Substitutions in a minibinder against a Flavobacteriales 3-hydroxyacyl-ACP dehydratase

A phenylalanine on an exposed strand marks this site on 3-hydroxyacyl-ACP dehydratase, a fatty acid synthesis enzyme, here from Flavobacteriales. All structures and effects on binding below are a prediction model's estimates, presumably reasonable but not measured.

Target sequence: MKLLNDFYIILDSKSTENGISVMVKIDKNHSIFQGHFPNHPVTPGVCTMQIIKELSEKHFGKELMLKTARNVKFMAIINPEENEEVRFDLSFEPVEEGEISIKAMVLMDENPALKFGGNFKEI

Starting binder, 63 residues: GRRLDVEINVDLSGAKDPEKEFLKLVEAVEKAILKKWDETGDEKEASKAAKEAVKRFKEYLKQ

Modelled complex:
């Protein structure tokens, strides 16, 4: 399932020292929020993880699959009615041929919502 | 806004499909957070529920 240009769009993307910083806009009117939840939209954490994967795949021009997840930290709920613009700061480190370490920080303005660290393999 | 402090470190090395199991974990933890938040409005209780969800997921992985 692909979320780019359906659930979210990319507003801006820039290179950083070891990765990229991407501002996205979440479609607060997307049908996902009708069931999750009426009057209280919550961006599903699995959608946030899928965005991290898709932004990484776009950057490398390759399909990726999660091999290990070292850590995930939940720090705030992403309500697109409160913050429809969300920043994804991704850093990349090669581990070995065909495997990449990805660290992600997901932010609403300056407030962290989710932190992720894990390794992906090329497929 | 309301803040959470839930960190998950789970060893998926034995899983047949690590990505699928990871996403199951994310969904289970978030469901526990939201249910407890809806019931109590209490960040500490929601974080505790998330930690219990992680514990149960680790037990599931051992089966």
């Amino acid at each position: 399932m692909k979320l780019l240009n359906d659930f979210y769009i990319i507003l801006d993307s820039k290179s950083t020292e070891n990765g990229i910083s991407v501002m996205v806009k979440i479609d607060k009117n997307h049908s996902i929020f009708q069931g999750h939840f009426p009057n209280h939209p919550v961006t599903p954490g699995v959608c946030t993880m899928q965005i991290i994967k898709e932004l990484s795949e776009k950057h490398f021009g390759k399909e990726l699959m999660l091999k290990t997840a070292r850590n995930v930290k939940f720090m705030a709920i992403i309500n697109p009615e409160e913050n429809e613009e969300v920043r994804f700061d991704l850093s990349f480190e090669p581990v070995e041929e065909g495997e990449i370490s990805i660290k992600a920080m997901v932010l609403m303005d300056e407030n962290p919502a989710l932190k992720f660290g894990g390794n992906f393999k090329e497929i | 806004g309301r803040r959470l402090d839930v960190e998950i470190n789970v060893d998926l090395s034995g899983a047949k499909d690590p990505e699928k199991e990871f996403l199951k974990l994310v969904e289970a933890v978030e469901k526990a957070i939201l249910k407890k938040w809806d019931e109590t409005g209490d960040e500490k209780e929601a974080s505790k529920a998330a930690k219990e969800a992680v514990k149960r997921f680790k037990e599931y992985l051992k089966q």

The binder pairs a short strand with the target strand carrying that phenylalanine, F74, and lays its first helix alongside. Each mutant is compared with the parent sequence, the best design so far, and replaces it only where stated. Substituted residues always belong to the binder.

1. P18V+F22V. P18 grazes target L66 and K67, while F22 fills a hydrophobic pocket of target M49, L66, A69, V72 and F116. The mutant scores below the parent sequence. V18 sits closer to its neighbours, but V22 reaches only L66, probably leaving the pocket underfilled.

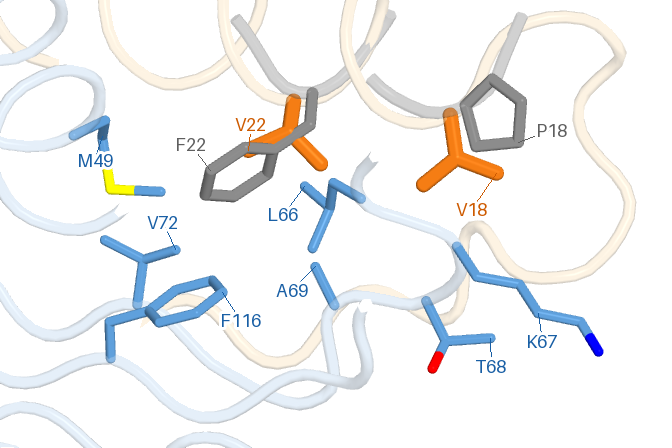
P18V+F22V near target M49, L66, K67 and F116, with old side chains gray, new ones orange and target residues blue. Here and below, any dashes link polar atoms that lie close in one sampled model; the text follows the consensus of the predictions, so the two can differ.

2. R2M+E27D. R2 lies loosely against target M75 and A76, and E27 brushes target V46. This pair scores above the parent sequence and is carried forward. M2 adds a faint contact with target I77. Methionine may suit that nonpolar patch, though such small contact changes explain little.

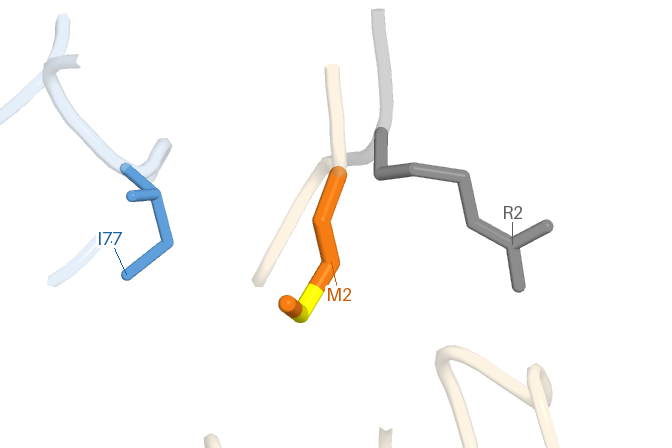
R2M beside target I77.

3. E19D+F22L. E19 rests against target K53, M65 and L66, forming a salt bridge with K53 and a hydrogen bond to the L66 backbone; F22 occupies its pocket. The result scores below the parent sequence. D19 keeps both polar bonds but loses packing with K53 and M65, and L22 loses target M49 and V72. Both replacements seem too small.

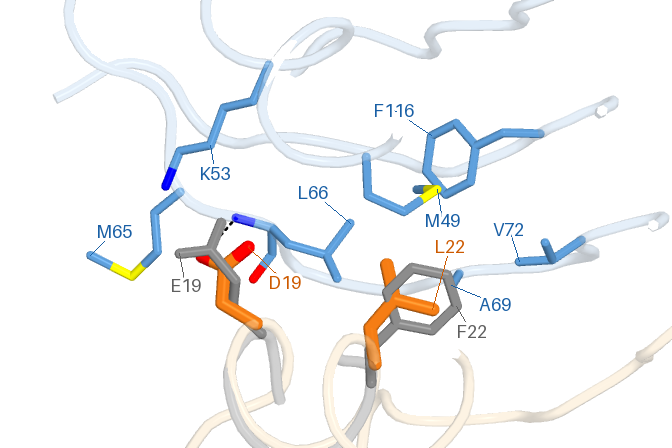
E19D+F22L with target K53, M49, L66 and F116.

4. D5F+E7R. D5 forms a salt bridge with target K73, and E7 skims target N71, V72 and K73. The mutant scores level with the parent sequence. The bridge disappears and R7 puts a positive charge near K73, suggesting that charge pairing here matters little.

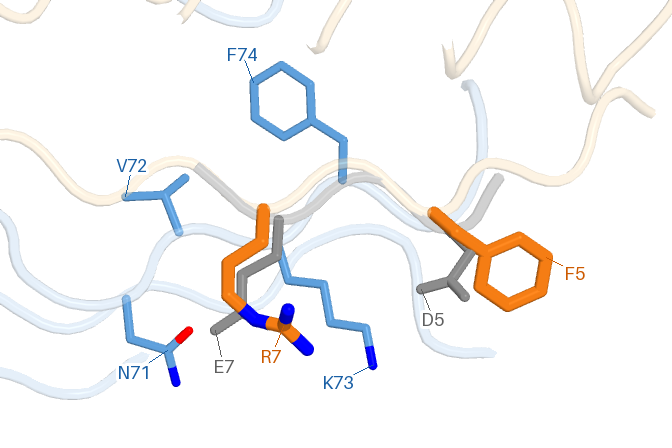
D5F+E7R along target N71, V72, K73 and F74.

5. D5F+E30K. D5 pairs with target K73, while E30 lies against target P44 and hydrogen-bonds to the backbone of target G45. This combination scores far below the parent sequence, and the model cannot place the binder reliably. Since D5F was tolerated in mutant 4, E30K is the likelier cause. G45 begins a helix, whose free backbone NH groups should favor an acid over lysine.

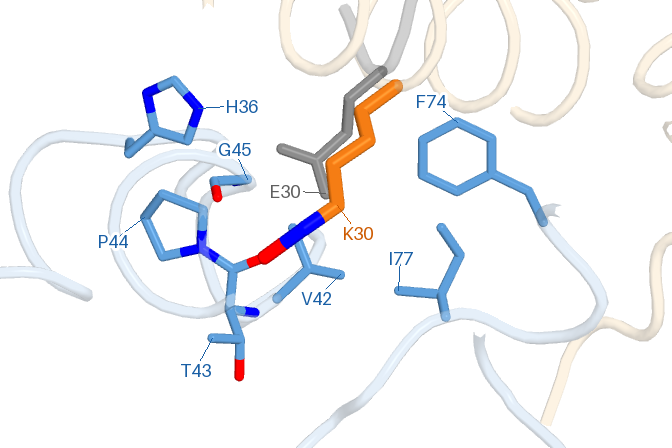
E30K near target P44, G45 and F74.

6. G1S+E30D. G1 has no lasting target contact, and E30 bonds to the target G45 backbone. The mutant scores above the parent sequence and replaces it. D30 hydrogen-bonds to the backbones of both G45 and V46, apparently capping the target helix more fully. S1 bonds to target I77 and E82, and binder M2 gains a backbone bond with I77. Either substitution could contribute.

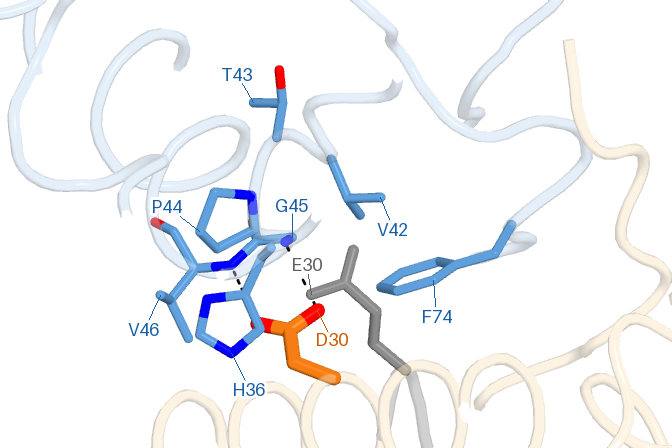
E30D at target P44, G45 and V46.

7. D30H+L34D. D30 caps the target helix, and L34 nestles among target H36, F37 and V42. Together these score below the parent sequence. H30 keeps the G45 bond but loses that to V46, and D34 retains only F37. A poorer cap and a charge on a largely nonpolar loop are both plausible costs.

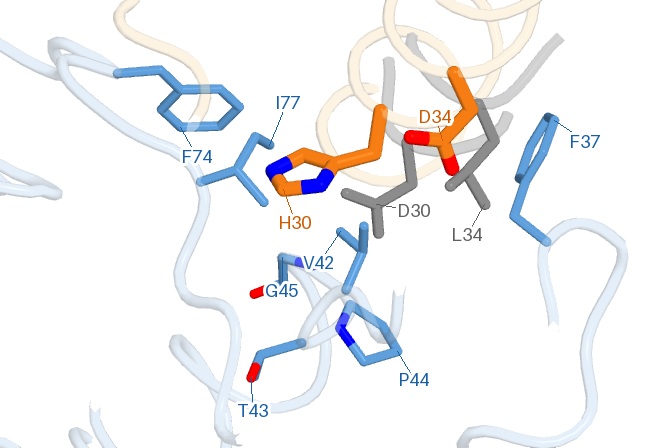
D30H+L34D with target F37, V42, P44 and G45.

8. V10Q+D38S. V10 is just within reach of target A69, and D38 leans on target F37. The mutant scores below the parent sequence. Both contacts persist, but the binder strand loses interactions with target N71, V72 and K73, so the cost may be indirect.

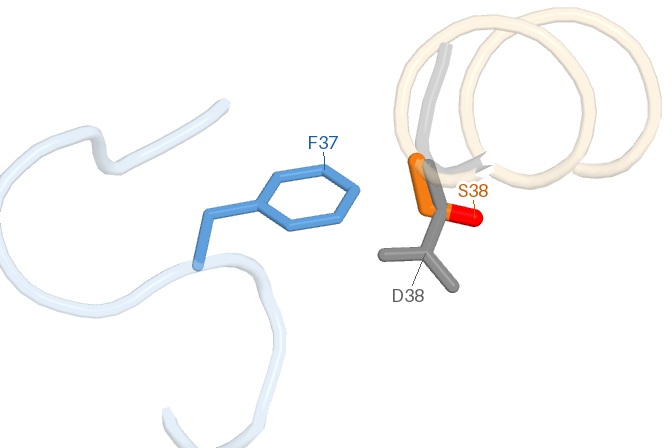
D38S beside target F37.

9. F22L+V26T. F22 fills its pocket, and V26 sits against target G45, V46 and M49. The pair scores far below the parent sequence. L22 holds only target M49 and L66, while T26 trades V46 and M49 for target F74. A smaller anchor and a polar hydroxyl probably disturb the same hydrophobic core.

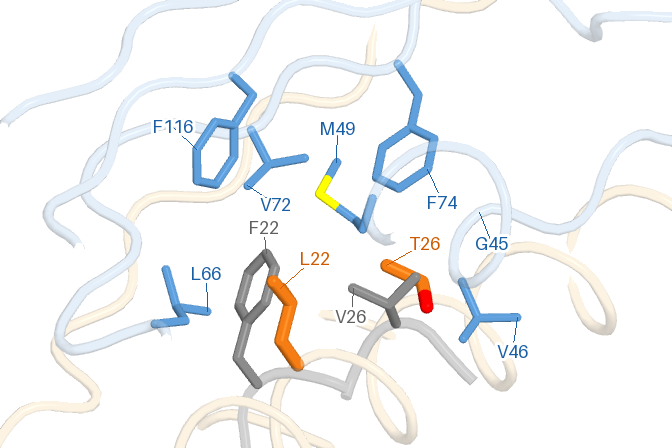
F22L+V26T among target G45, V46, M49, L66 and F74.

10. S1A+R3M. S1 hydrogen-bonds to target I77 and E82, and R3 brushes target M75 and A76. This mutant scores about even with the parent sequence. A1 loses both bonds and M3 stays peripheral. The serine thus appears dispensable, which points toward E30D as the useful change in mutant 6.

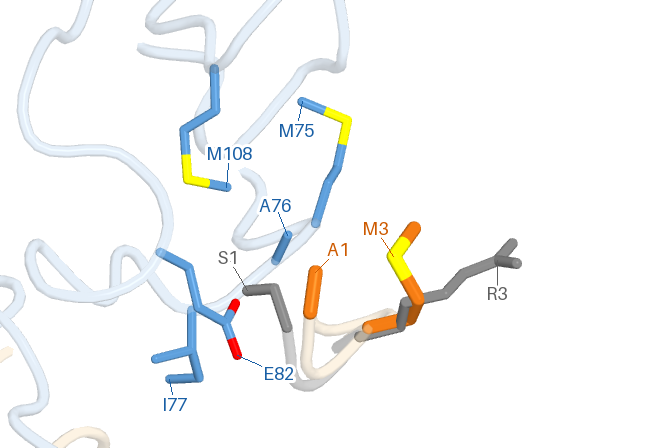
S1A+R3M near target M75, A76, I77 and E82.

11. M2I+D30E. M2 meets target I77 through both side chain and backbone, and D30 bonds to target G45 and V46. The mutant scores below the parent sequence. I2 loses the backbone bond, and E30 no longer bonds to V46. The shorter acid again seems the better cap, although M2I may share the cost.

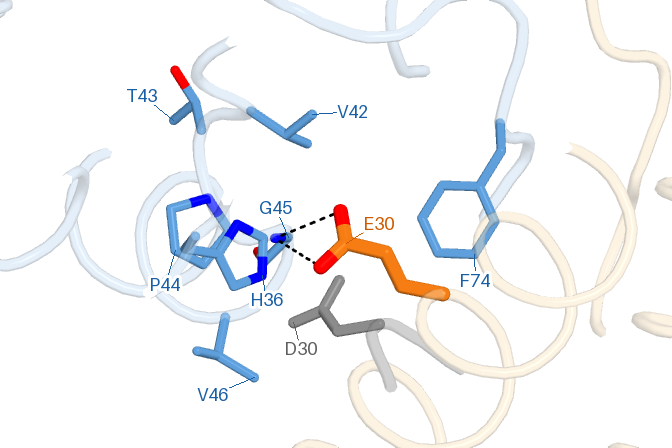
D30E at target P44, G45 and V46.

12. L12E+E19D. L12 lightly touches target K67 and A69, while E19 spans target K53, M65 and L66. The combination scores far below the parent sequence. D19 loses the salt bridge and the backbone hydrogen bond, keeping only its packing with L66. E12 remains marginal, though replacing a leucine with a charge could also unsettle the binder's fold.

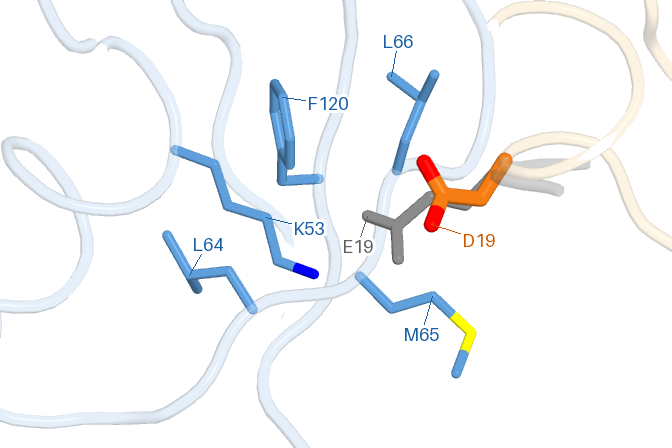
E19D near target K53, M65 and L66.

13. K51R+K62A. Both lysines lie on the binder's second helix, with no lasting target contact. The mutant scores above the parent sequence and becomes the new parent. Neither replacement reaches the target, so the contacts do not explain the gain.

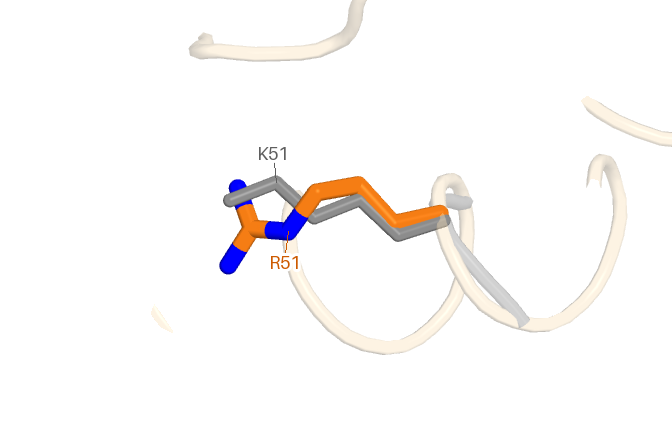
K51R, with no target residue close enough to draw.

14. M2L+P18F. M2 lies against target I77, and P18 against target K67. This pair scores below the parent sequence. L2 preserves the I77 contacts, and F18 spreads across target L66, K67, T68 and A69, but binder E19, L34 and W37 each lose some packing. The added bulk may shift the helix.

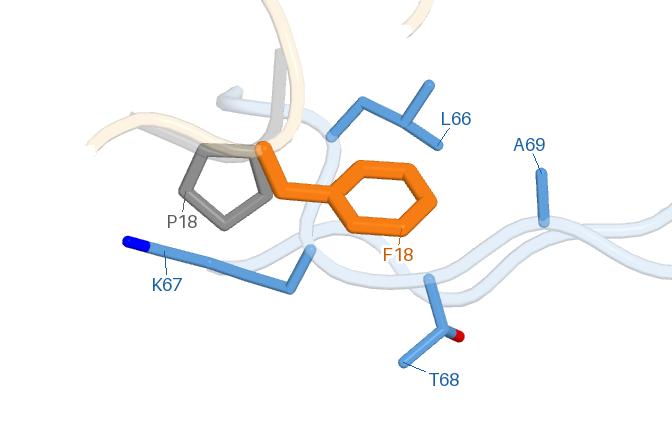
P18F against target L66, K67, T68 and A69.

15. E19D+L34Y. E19 bonds to target K53 and L66, and L34 touches target H36, F37 and V42. The mutant scores far below the parent sequence. D19 keeps the salt bridge but loses the L66 hydrogen bond and some packing. Y34 exchanges H36 for a hydrogen bond and packing with target H40, which apparently does not compensate.

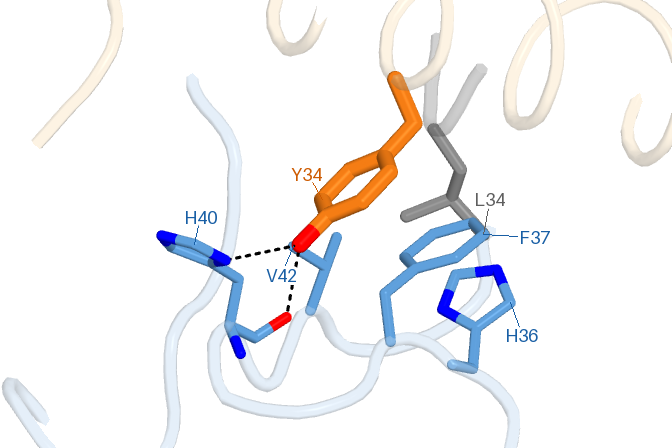
L34Y with target H36, F37, H40 and V42.

16. V10R+F22V. V10 grazes target A69, beside the pocket holding F22. The result scores far below the parent sequence. R10 makes no lasting contact, and V22 reaches only target L66 and A69. An underfilled pocket is again likely, though V10R may add to the loss.

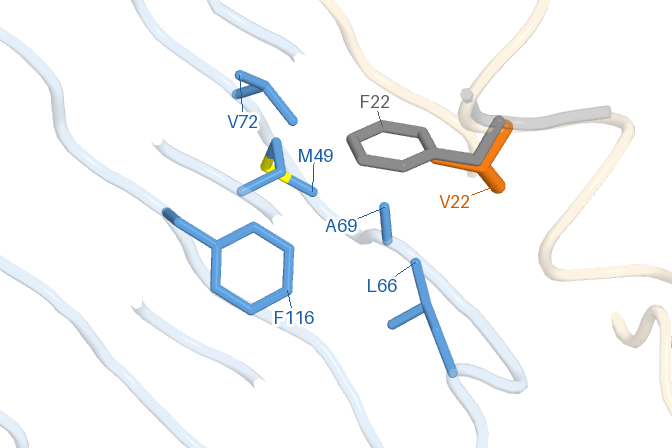
F22V among target M49, L66, A69, V72 and F116.

17. E19D+F22L, now on the current parent. E19 engages target K53, M65 and L66, and F22 the adjoining pocket. The mutant scores below the parent sequence. D19 retains the salt bridge without the L66 hydrogen bond, and L22 loses target M49, V72 and F116. Neither seems to have enough reach.

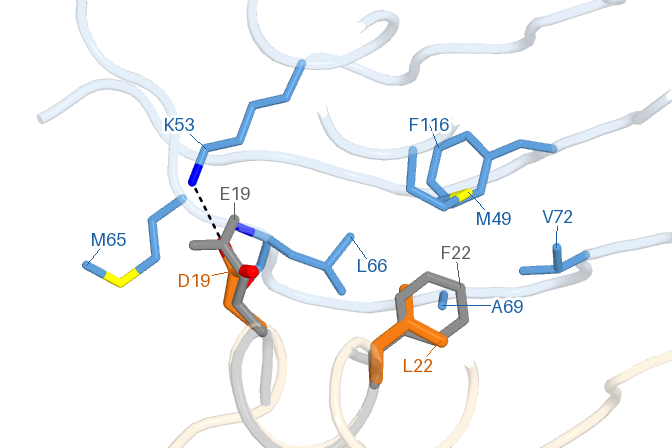
E19D+F22L with target K53, M65, L66 and F116.

18. V6A+V29I. V6 shares a backbone hydrogen bond with target F74, and V29 touches the same residue. This pair scores below the parent sequence. Both contacts survive, leaving the loss unexplained, although alanine generally favors strands less than valine does.

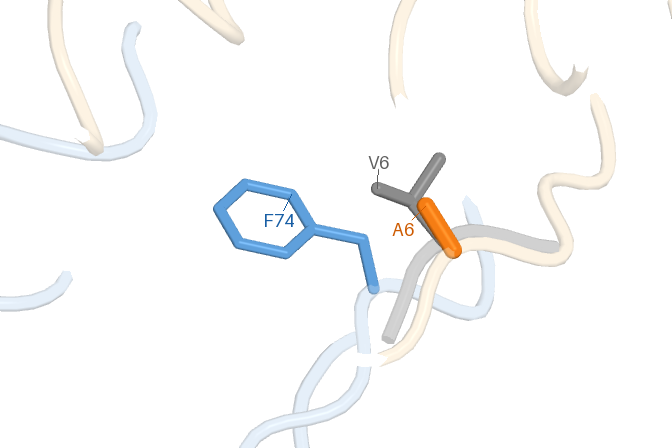
V6A beside target F74.

The best design is mutant 13, carrying G1S+R2M+E27D+E30D+K51R+K62A. It scores far above the starting binder, with a confidently predicted interface.

Final sequence: SMRLDVEINVDLSGAKDPEKEFLKLVDAVDKAILKKWDETGDEKEASKAAREAVKRFKEYLAQ

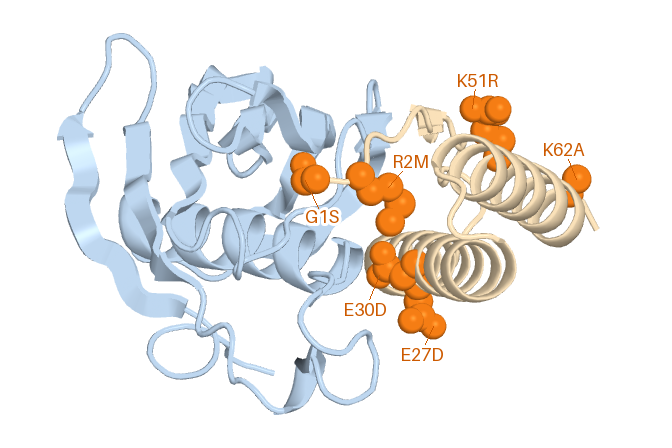
The final complex, with the target pale blue, the binder pale orange and side chains that differ from the start as orange spheres.

The predictions favor a binder whose residues 2, 4, 6 and 8 pair backbones with target I77, M75, F74 and V72, and whose nonpolar L4, I8 and V29 surround F74. On the binder helix, they favor phenylalanine at 22 for the hydrophobic pocket, glutamate at 19 to reach target K53 and the L66 backbone, and aspartate at 30 to cap target G45 and V46. Valine at 26 and leucine at 34 suit the nonpolar surfaces at target V46 and F37. Binder positions 1, 3, 5 and 7 appear more tolerant.

Because substitutions come in pairs, each preference is an inference. The predictions argue against shortening binder residues 19 or 22, placing lysine or histidine at 30, adding polarity at 26 or 34, and enlarging 18 for the sake of extra contact.